Side-chain preferences of a nanobody against a Brevibacillus LuxR family regulator

The nanobody covers a largely helical surface of a LuxR family transcriptional regulator from Brevibacillus. The site brings together the N-terminal helix, the end of another helix with the loop that follows it, and a hydrophobic helical stretch toward the C-terminus. All structures and outcomes here are computed predictions, not laboratory measurements.

Target sequence: MTENQLLDKLMNGVSEKYGLTPQESKVLAMLLQGYSIPQVAVHLEVSPYTAEKHSQTVLRKLNIMYKRELPFWLLKEMETVKGMVKL

Starting nanobody sequence: EVQLVESGGGLVQPGGSLRLSCAASGFTFRLFAMSWVRQAPGKGLEWIGRINLFGLTGYNPSLKSLVTISRDNSKNTLYLQMNSLRAEDTATYYCAKNRGALGLMPGTDGLDYWGQGTTVTVSS

Co-folded model of the target and the binder:
């Protein structure tokens, strides 16, 4: 499984679980890859203001406050999906 | 504040090996993808590779056989092992933090903090 295939599988599950629109799923995927808001705006062909609003909506749907929490959220999400955590 | 400090550069003979280190502080190191980038004299930046939070690596295809990236999360340290060095590998080598956990894009677009670099000179 390639890293791109892993990302695609992750986004499909997360989009359904958290009720993300297709565009919100694209935004989340780009943020996880390290895109800045200006870079997201360019890729989506929207203003930086609109891209920031999309990112804020994504964060709210994920129940986190800040983009810097995304790596921790991803770690927890992957552990839950894989069922690999033994506590 | 985020700080990245590279070390291990110096003079090495062609065919030699060298391991560079990057000490990281000011952020939760284990949660972010990290990259190595180099710049030969008079040339542009060349992305070498990355390692993500899960320890999965991706490399510049032209350098893949020559380099290995690893990380030690207990020491907040990123490593670059280079083998079979050639004169064209002479460059300043930079450690960089990715903005995200995965860092799947090749290149420098996702890199938000950089070290000062360490210079490697490959010369007989």
């Amino acid at each position: 499984m390639t890293e791109n295939q892993l990302l695609d599988k992750l986004m499909n599950g997360v989009s359904e679980k958290y009720g993300l629109t297709p565009q919100e799923s694209k935004v989340l995927a780009m943020l996880l890859q390290g895109y800045s808001i200006p870079q997201v705006a360019v890729h989506l062909e929207v203003s930086p203001y609109t891209a920031e609003k999309h990112s804020q909506t994504v964060l709210r749907k994920l129940n986190i406050m800040y983009k810097r929490e995304l790596p921790f959220w991803l770690l927890k999400e992957m552990e839950t999906v894989k069922g690999m955590v033994k506590l | 504040e985020v700080q990245l400090v590279e070390s291990g550069g110096g003079l090495v003979q062609p065919g030699g090996s060298l391991r560079l280190s990057c000490a990281a502080s000011g952020f939760t190191f284990r949660l972010f993808a990290m990259s190595w980038v180099r710049q030969a004299p008079g040339k542009g930046l060349e992305w070498i590779g990355r390692i993500n939070l899960f320890g999965l690596t991706g490399y510049n295809p032209s350098l893949k056989s020559l380099v290995t990236i690893s990380r030690d999360n207990s020491k907040n340290t990123l490593y670059l092992q280079m083998n079979s060095l050639r004169a064209e590998d002479t460059a300043t080598y930079y450690c960089a933090k990715n903005r995200g956990a995965l860092g799947l894009m090749p290149g420098t677009d996702g890199l938000d903090y950089w070290g000062q670099g360490t210079t490697v000179t490959v010369s007989s």

Numbering runs sequentially along each chain and follows no antibody scheme. Initially, CDR1 lies against target Pro71 and Phe72, CDR2 reaches Glu3 and Met78, and CDR3 extends across Leu32 to Gln39 and the neighbouring helices. Each step makes one edit to the parent sequence, the best design so far, and is compared with it.

Step 1, L31M, weakens predicted binding. Leu31 in CDR1 rests against target Pro71 and Phe72, whereas the methionine variant cannot be placed with confidence. A longer, more flexible side chain may suit these rings less well, but no reliable contacts support that explanation.

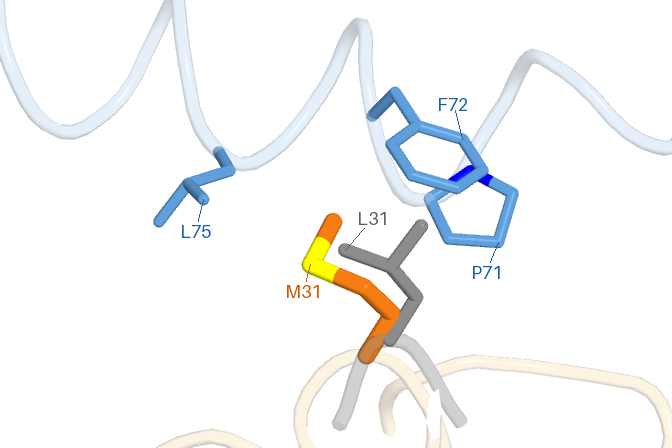
L31M is shown beside target Pro71, Phe72 and Leu75, with the old side chain gray, the new one orange and target residues blue. The close-ups each come from a single predicted structure, whose polar contacts are dashed; the text follows the consensus of the predictions, so the two can differ.

In step 2, M105G makes predicted binding far stronger and is carried forward. Met105 in CDR3 touches target Tyr35, while glycine has no lasting contact. The gains lie elsewhere: binder Phe54 and Leu56 meet target Leu6, and binder Leu104 loses contact with target Glu3 but forms a main-chain hydrogen bond with Gln33. The small size and backbone freedom of glycine plausibly let the loop settle more favorably.

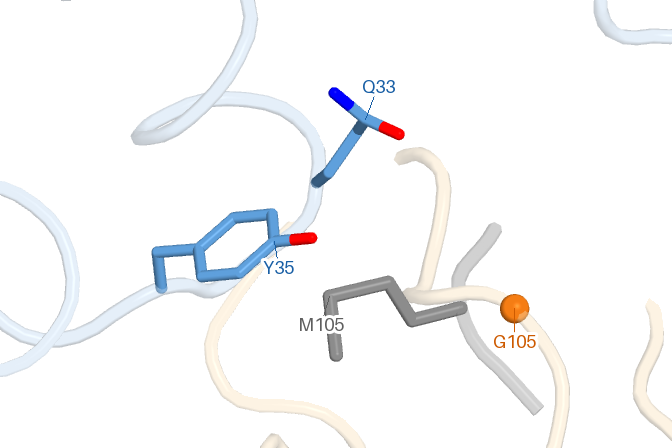
M105G is shown with target Gln33 and Tyr35.

Step 3, R50H, gives a better predicted binder, which becomes the parent sequence. Arg50 in CDR2 forms a salt bridge with target Glu3; histidine instead lies against that glutamate and hydrogen-bonds to it. Binder Asn52 and the backbone of Gly103 also gain hydrogen bonds to Glu3 relative to the parent. The shorter residue may leave room for several polar partners, outweighing the lost charge pair.

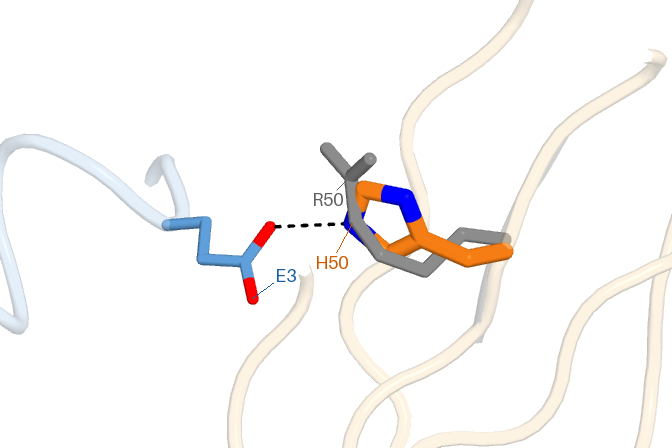
R50H is shown with target Glu3.

L31T, in step 4, is inferior by the score. Binder Leu31 by now touches target Pro71, Phe72 and Leu75, and threonine reaches only Phe72. New contacts from binder Thr28, Leu53 and Leu56 do not compensate, suggesting that a small, partly polar residue covers this hydrophobic patch poorly.

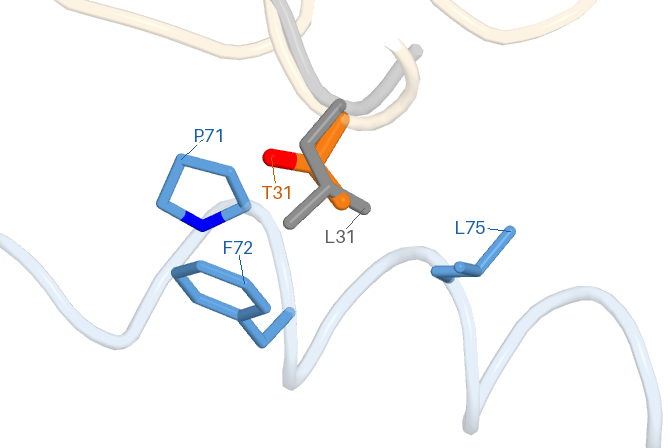
L31T is shown with target Pro71, Phe72 and Leu75.

With R99L in step 5, predicted binding is weaker. Arg99 in CDR3 lies against target Gly34 and hydrogen-bonds to its backbone. Leucine preserves the contact but has no side-chain donor, so the missing bond is the likely cost.

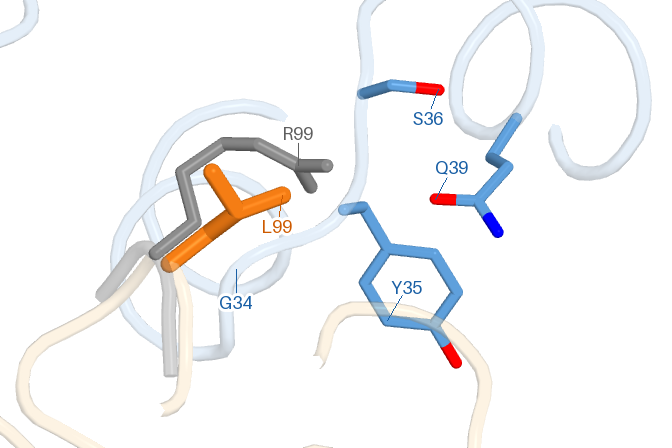
R99L is shown with target Gly34, Tyr35, Ser36 and Gln39.

Step 6, D109G, leaves predicted binding about the same, and the parent sequence keeps Asp109. This CDR3 position bonds to target Gln39 through its own backbone, which glycine also does. Nearby, binder Pro106 replaces Leu104 against target Tyr35, and target Glu3 gains contact with Leu104 while losing its bond to Gly103. The aspartate side chain appears dispensable.

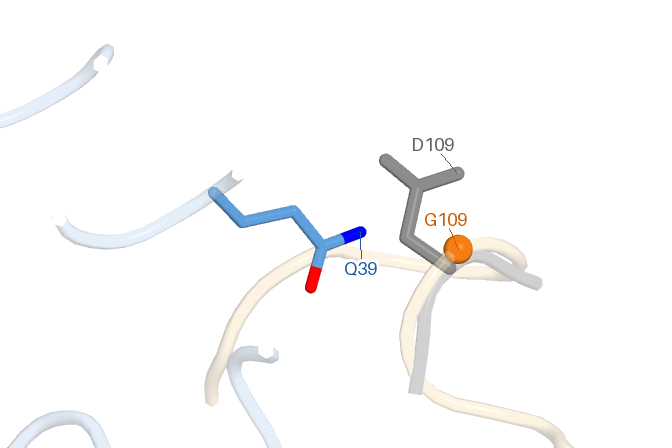
D109G is shown with target Gln39.

In step 7, L56E yields a poorer predicted binder. Leu56 in CDR2 sits against target Leu6, whereas glutamate only grazes Met1 and Leu6, and binder Gly103 loses its bond to target Glu3. A carboxylate is probably a poor partner for leucine and may also be repelled by Glu3.

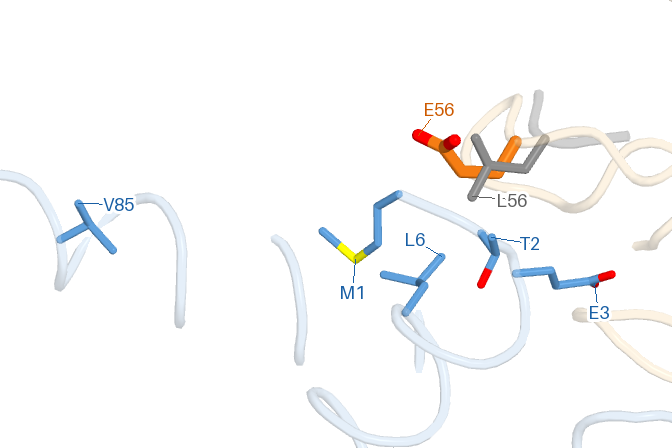
L56E is shown with target Met1, Thr2, Glu3, Leu6 and Val85.

Step 8, R99H, makes predicted binding much weaker. Histidine still touches target Gly34, but the hydrogen bond disappears, and a new contact between binder Leu56 and target Glu3 does not offset it. Although histidine can donate a hydrogen bond, it presumably lacks the reach of arginine.

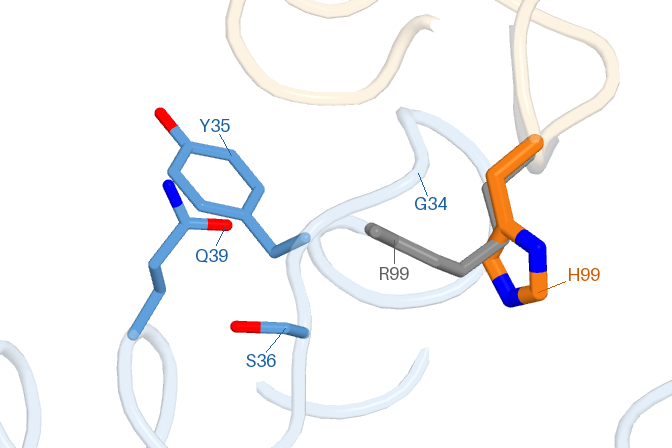
R99H is shown with target Gly34, Tyr35, Ser36 and Gln39.

F32V, the edit in step 9, is inferior to the parent sequence by the score. Phe32 in CDR1 meets target Pro71, a commonly favorable pairing of aromatic and proline rings. Valine makes no persistent contact and seems too short for the gap. Contact with target Leu75 also passes from binder Leu31 to Leu53.

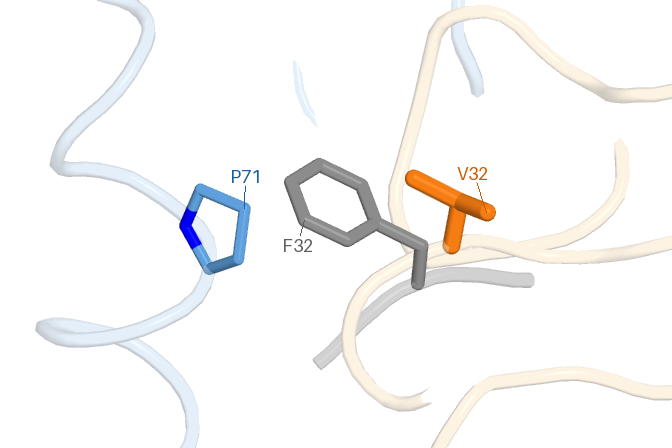
F32V is shown with target Pro71.

Step 10 introduces N98T, and predicted binding is weaker. Asn98 in CDR3 only brushes target Gln33 and Gly34, and threonine brushes Gln33 alone. Binder Arg99 even gains a hydrogen bond to target Gln39, and binder Leu56 a contact with Glu3. The contacts do not explain this result.

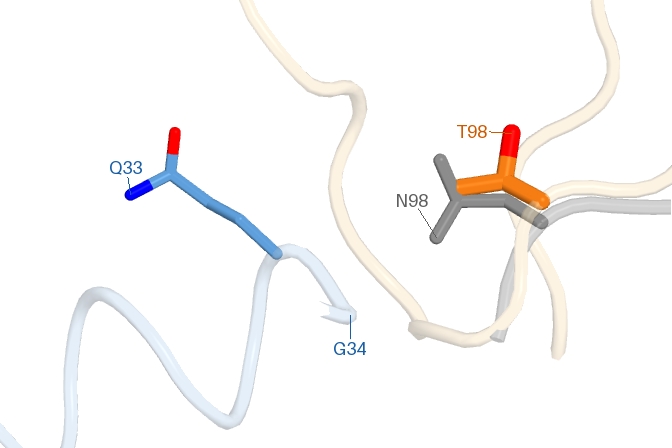
N98T is shown with target Gln33 and Gly34.

In step 11, R99F produces a far poorer predicted binder. Like leucine and histidine, phenylalanine touches target Gly34 without bonding to its backbone, which points to that bond as the advantage of arginine. Both rings fare worse than leucine, perhaps because they are harder to accommodate, though the contacts do not show this.

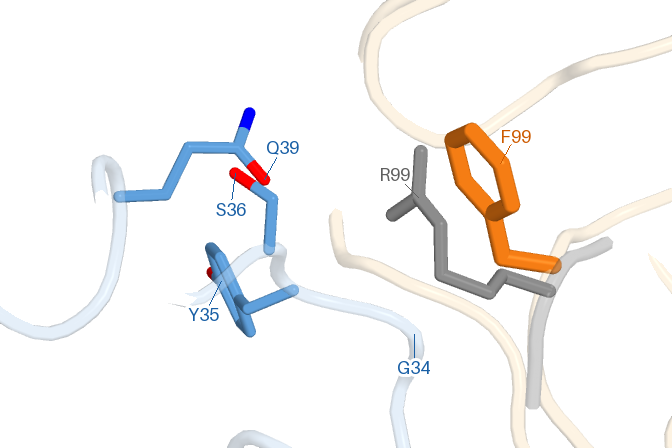
R99F is shown with target Gly34, Tyr35, Ser36 and Gln39.

Step 12, F54L, is about level by the score and is not retained. Phe54 in CDR2 touches target Leu6, Leu74 and Met78, and leucine keeps Leu6 and Met78. Hydrophobic bulk between those residues appears sufficient, with or without a ring.

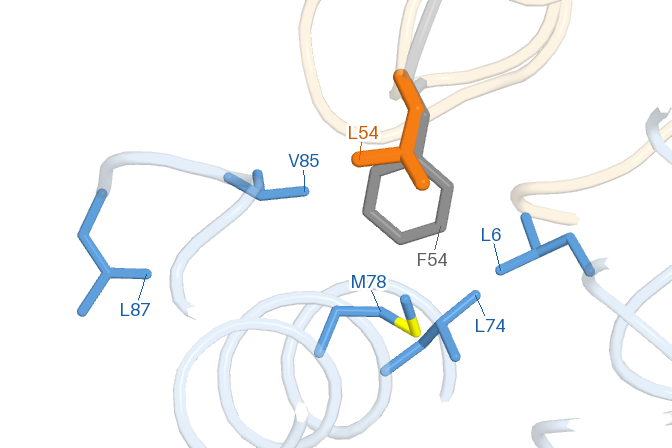
F54L is shown with target Leu6, Leu74, Met78, Val85 and Leu87.

L31N, in step 13, greatly weakens predicted binding. Where leucine covers target Pro71, Phe72 and Leu75, the asparagine variant has no reliably modelled position. An amide is probably costly to bury on this nonpolar patch. Taken with methionine and threonine, it suggests that both hydrophobicity and shape matter here.

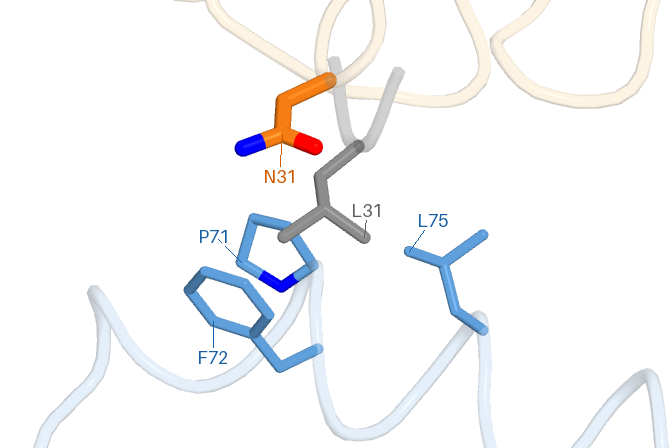
L31N is shown with target Pro71, Phe72 and Leu75.

Step 14, L102T, is far inferior by the score. Leu102 in CDR3 nestles among target Leu32, Gln33 and Leu74 and shares a main-chain hydrogen bond with Leu32. Threonine keeps that bond and adds another to the same backbone, but loses the packing. Binder Pro106 also comes against target Gly34, Tyr35 and Gln39 as Leu104 leaves Tyr35. An extra polar bond seems a poor exchange for buried hydrophobic surface.

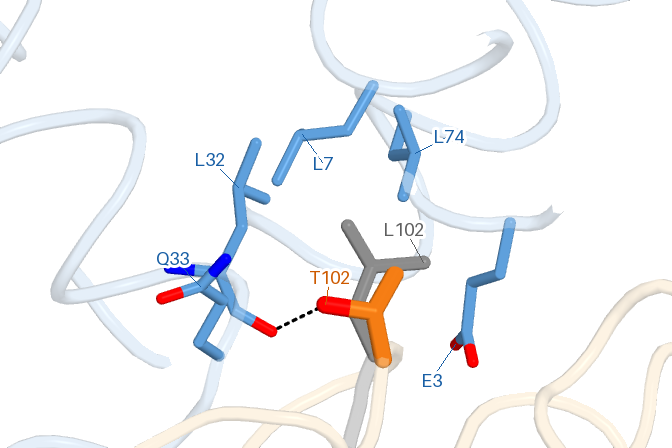
L102T is shown with target Glu3, Leu7, Leu32, Gln33 and Leu74.

With G110K in step 15, predicted binding is stronger, and the edit joins the parent sequence. Gly110 in CDR3 scarcely reaches target Gly34, whereas lysine lies along Gln33, Gly34 and Tyr35. Binder Leu104 exchanges target Tyr35 for Glu3 and Asn4, and its backbone bonds to Glu3. No salt bridge appears, so the length of lysine may matter more than its charge.

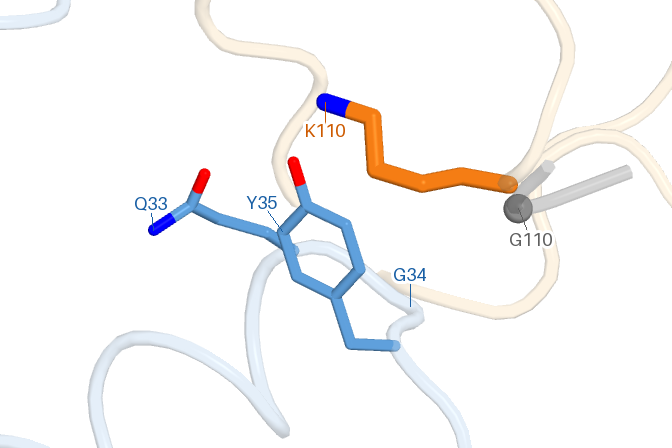
G110K is shown with target Gln33, Gly34 and Tyr35.

In step 16, A101I makes predicted binding far weaker. Isoleucine at this CDR3 position keeps the main-chain bond with target Leu32 and the contact with Pro71, and also reaches Leu74. However, binder Leu102 loses its packing against Leu32 and Leu74. The larger residue probably displaces its neighbour, at a cost that recalls L102T.

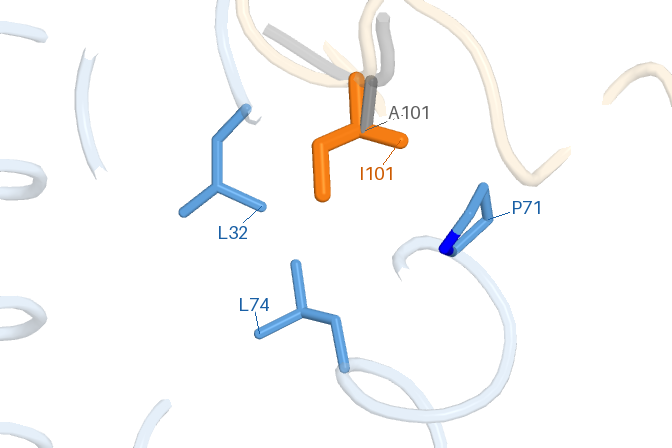
A101I is shown with target Leu32, Pro71 and Leu74.

The best design carries M105G, R50H and G110K. It is a far better predicted binder than the start, and its interface is modelled with confidence.

Final nanobody sequence: EVQLVESGGGLVQPGGSLRLSCAASGFTFRLFAMSWVRQAPGKGLEWIGHINLFGLTGYNPSLKSLVTISRDNSKNTLYLQMNSLRAEDTATYYCAKNRGALGLGPGTDKLDYWGQGTTVTVSS

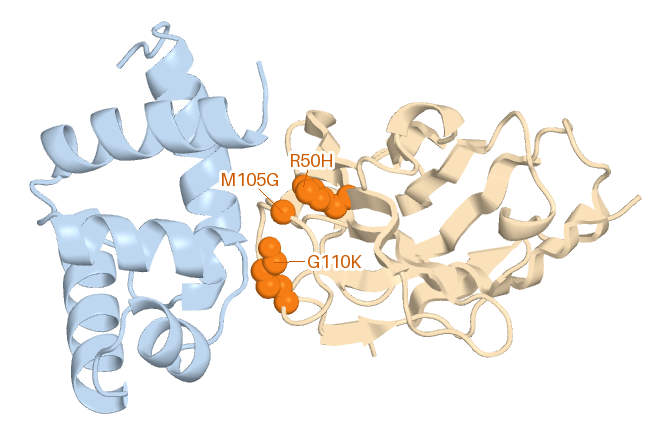
The final complex is shown with the target pale blue, the binder pale orange and the side chains that differ from the start as orange spheres.

The predictions favor a binder that covers the target's hydrophobic helices with well-fitted side chains: leucine at 31 and phenylalanine at 32 around target Pro71, leucine at 102 between target Leu32 and Leu74, and a small alanine beside it at 101. Near target Leu6, binder position 54 accepts phenylalanine or leucine, and 56 prefers leucine to glutamate. Around target Glu3, they favor hydrogen bonds from binder His50, Asn52 and the CDR3 backbone. Along the target's Gly34 loop, they favor arginine at 99, lysine at 110 and glycine at 105, while 109 appears to need only its backbone. They count against polar or shortened residues at 31 and 102, methionine at 31, a smaller residue at 32, added bulk at 101, threonine at 98, and replacements at 99 that give up the bond to the target backbone.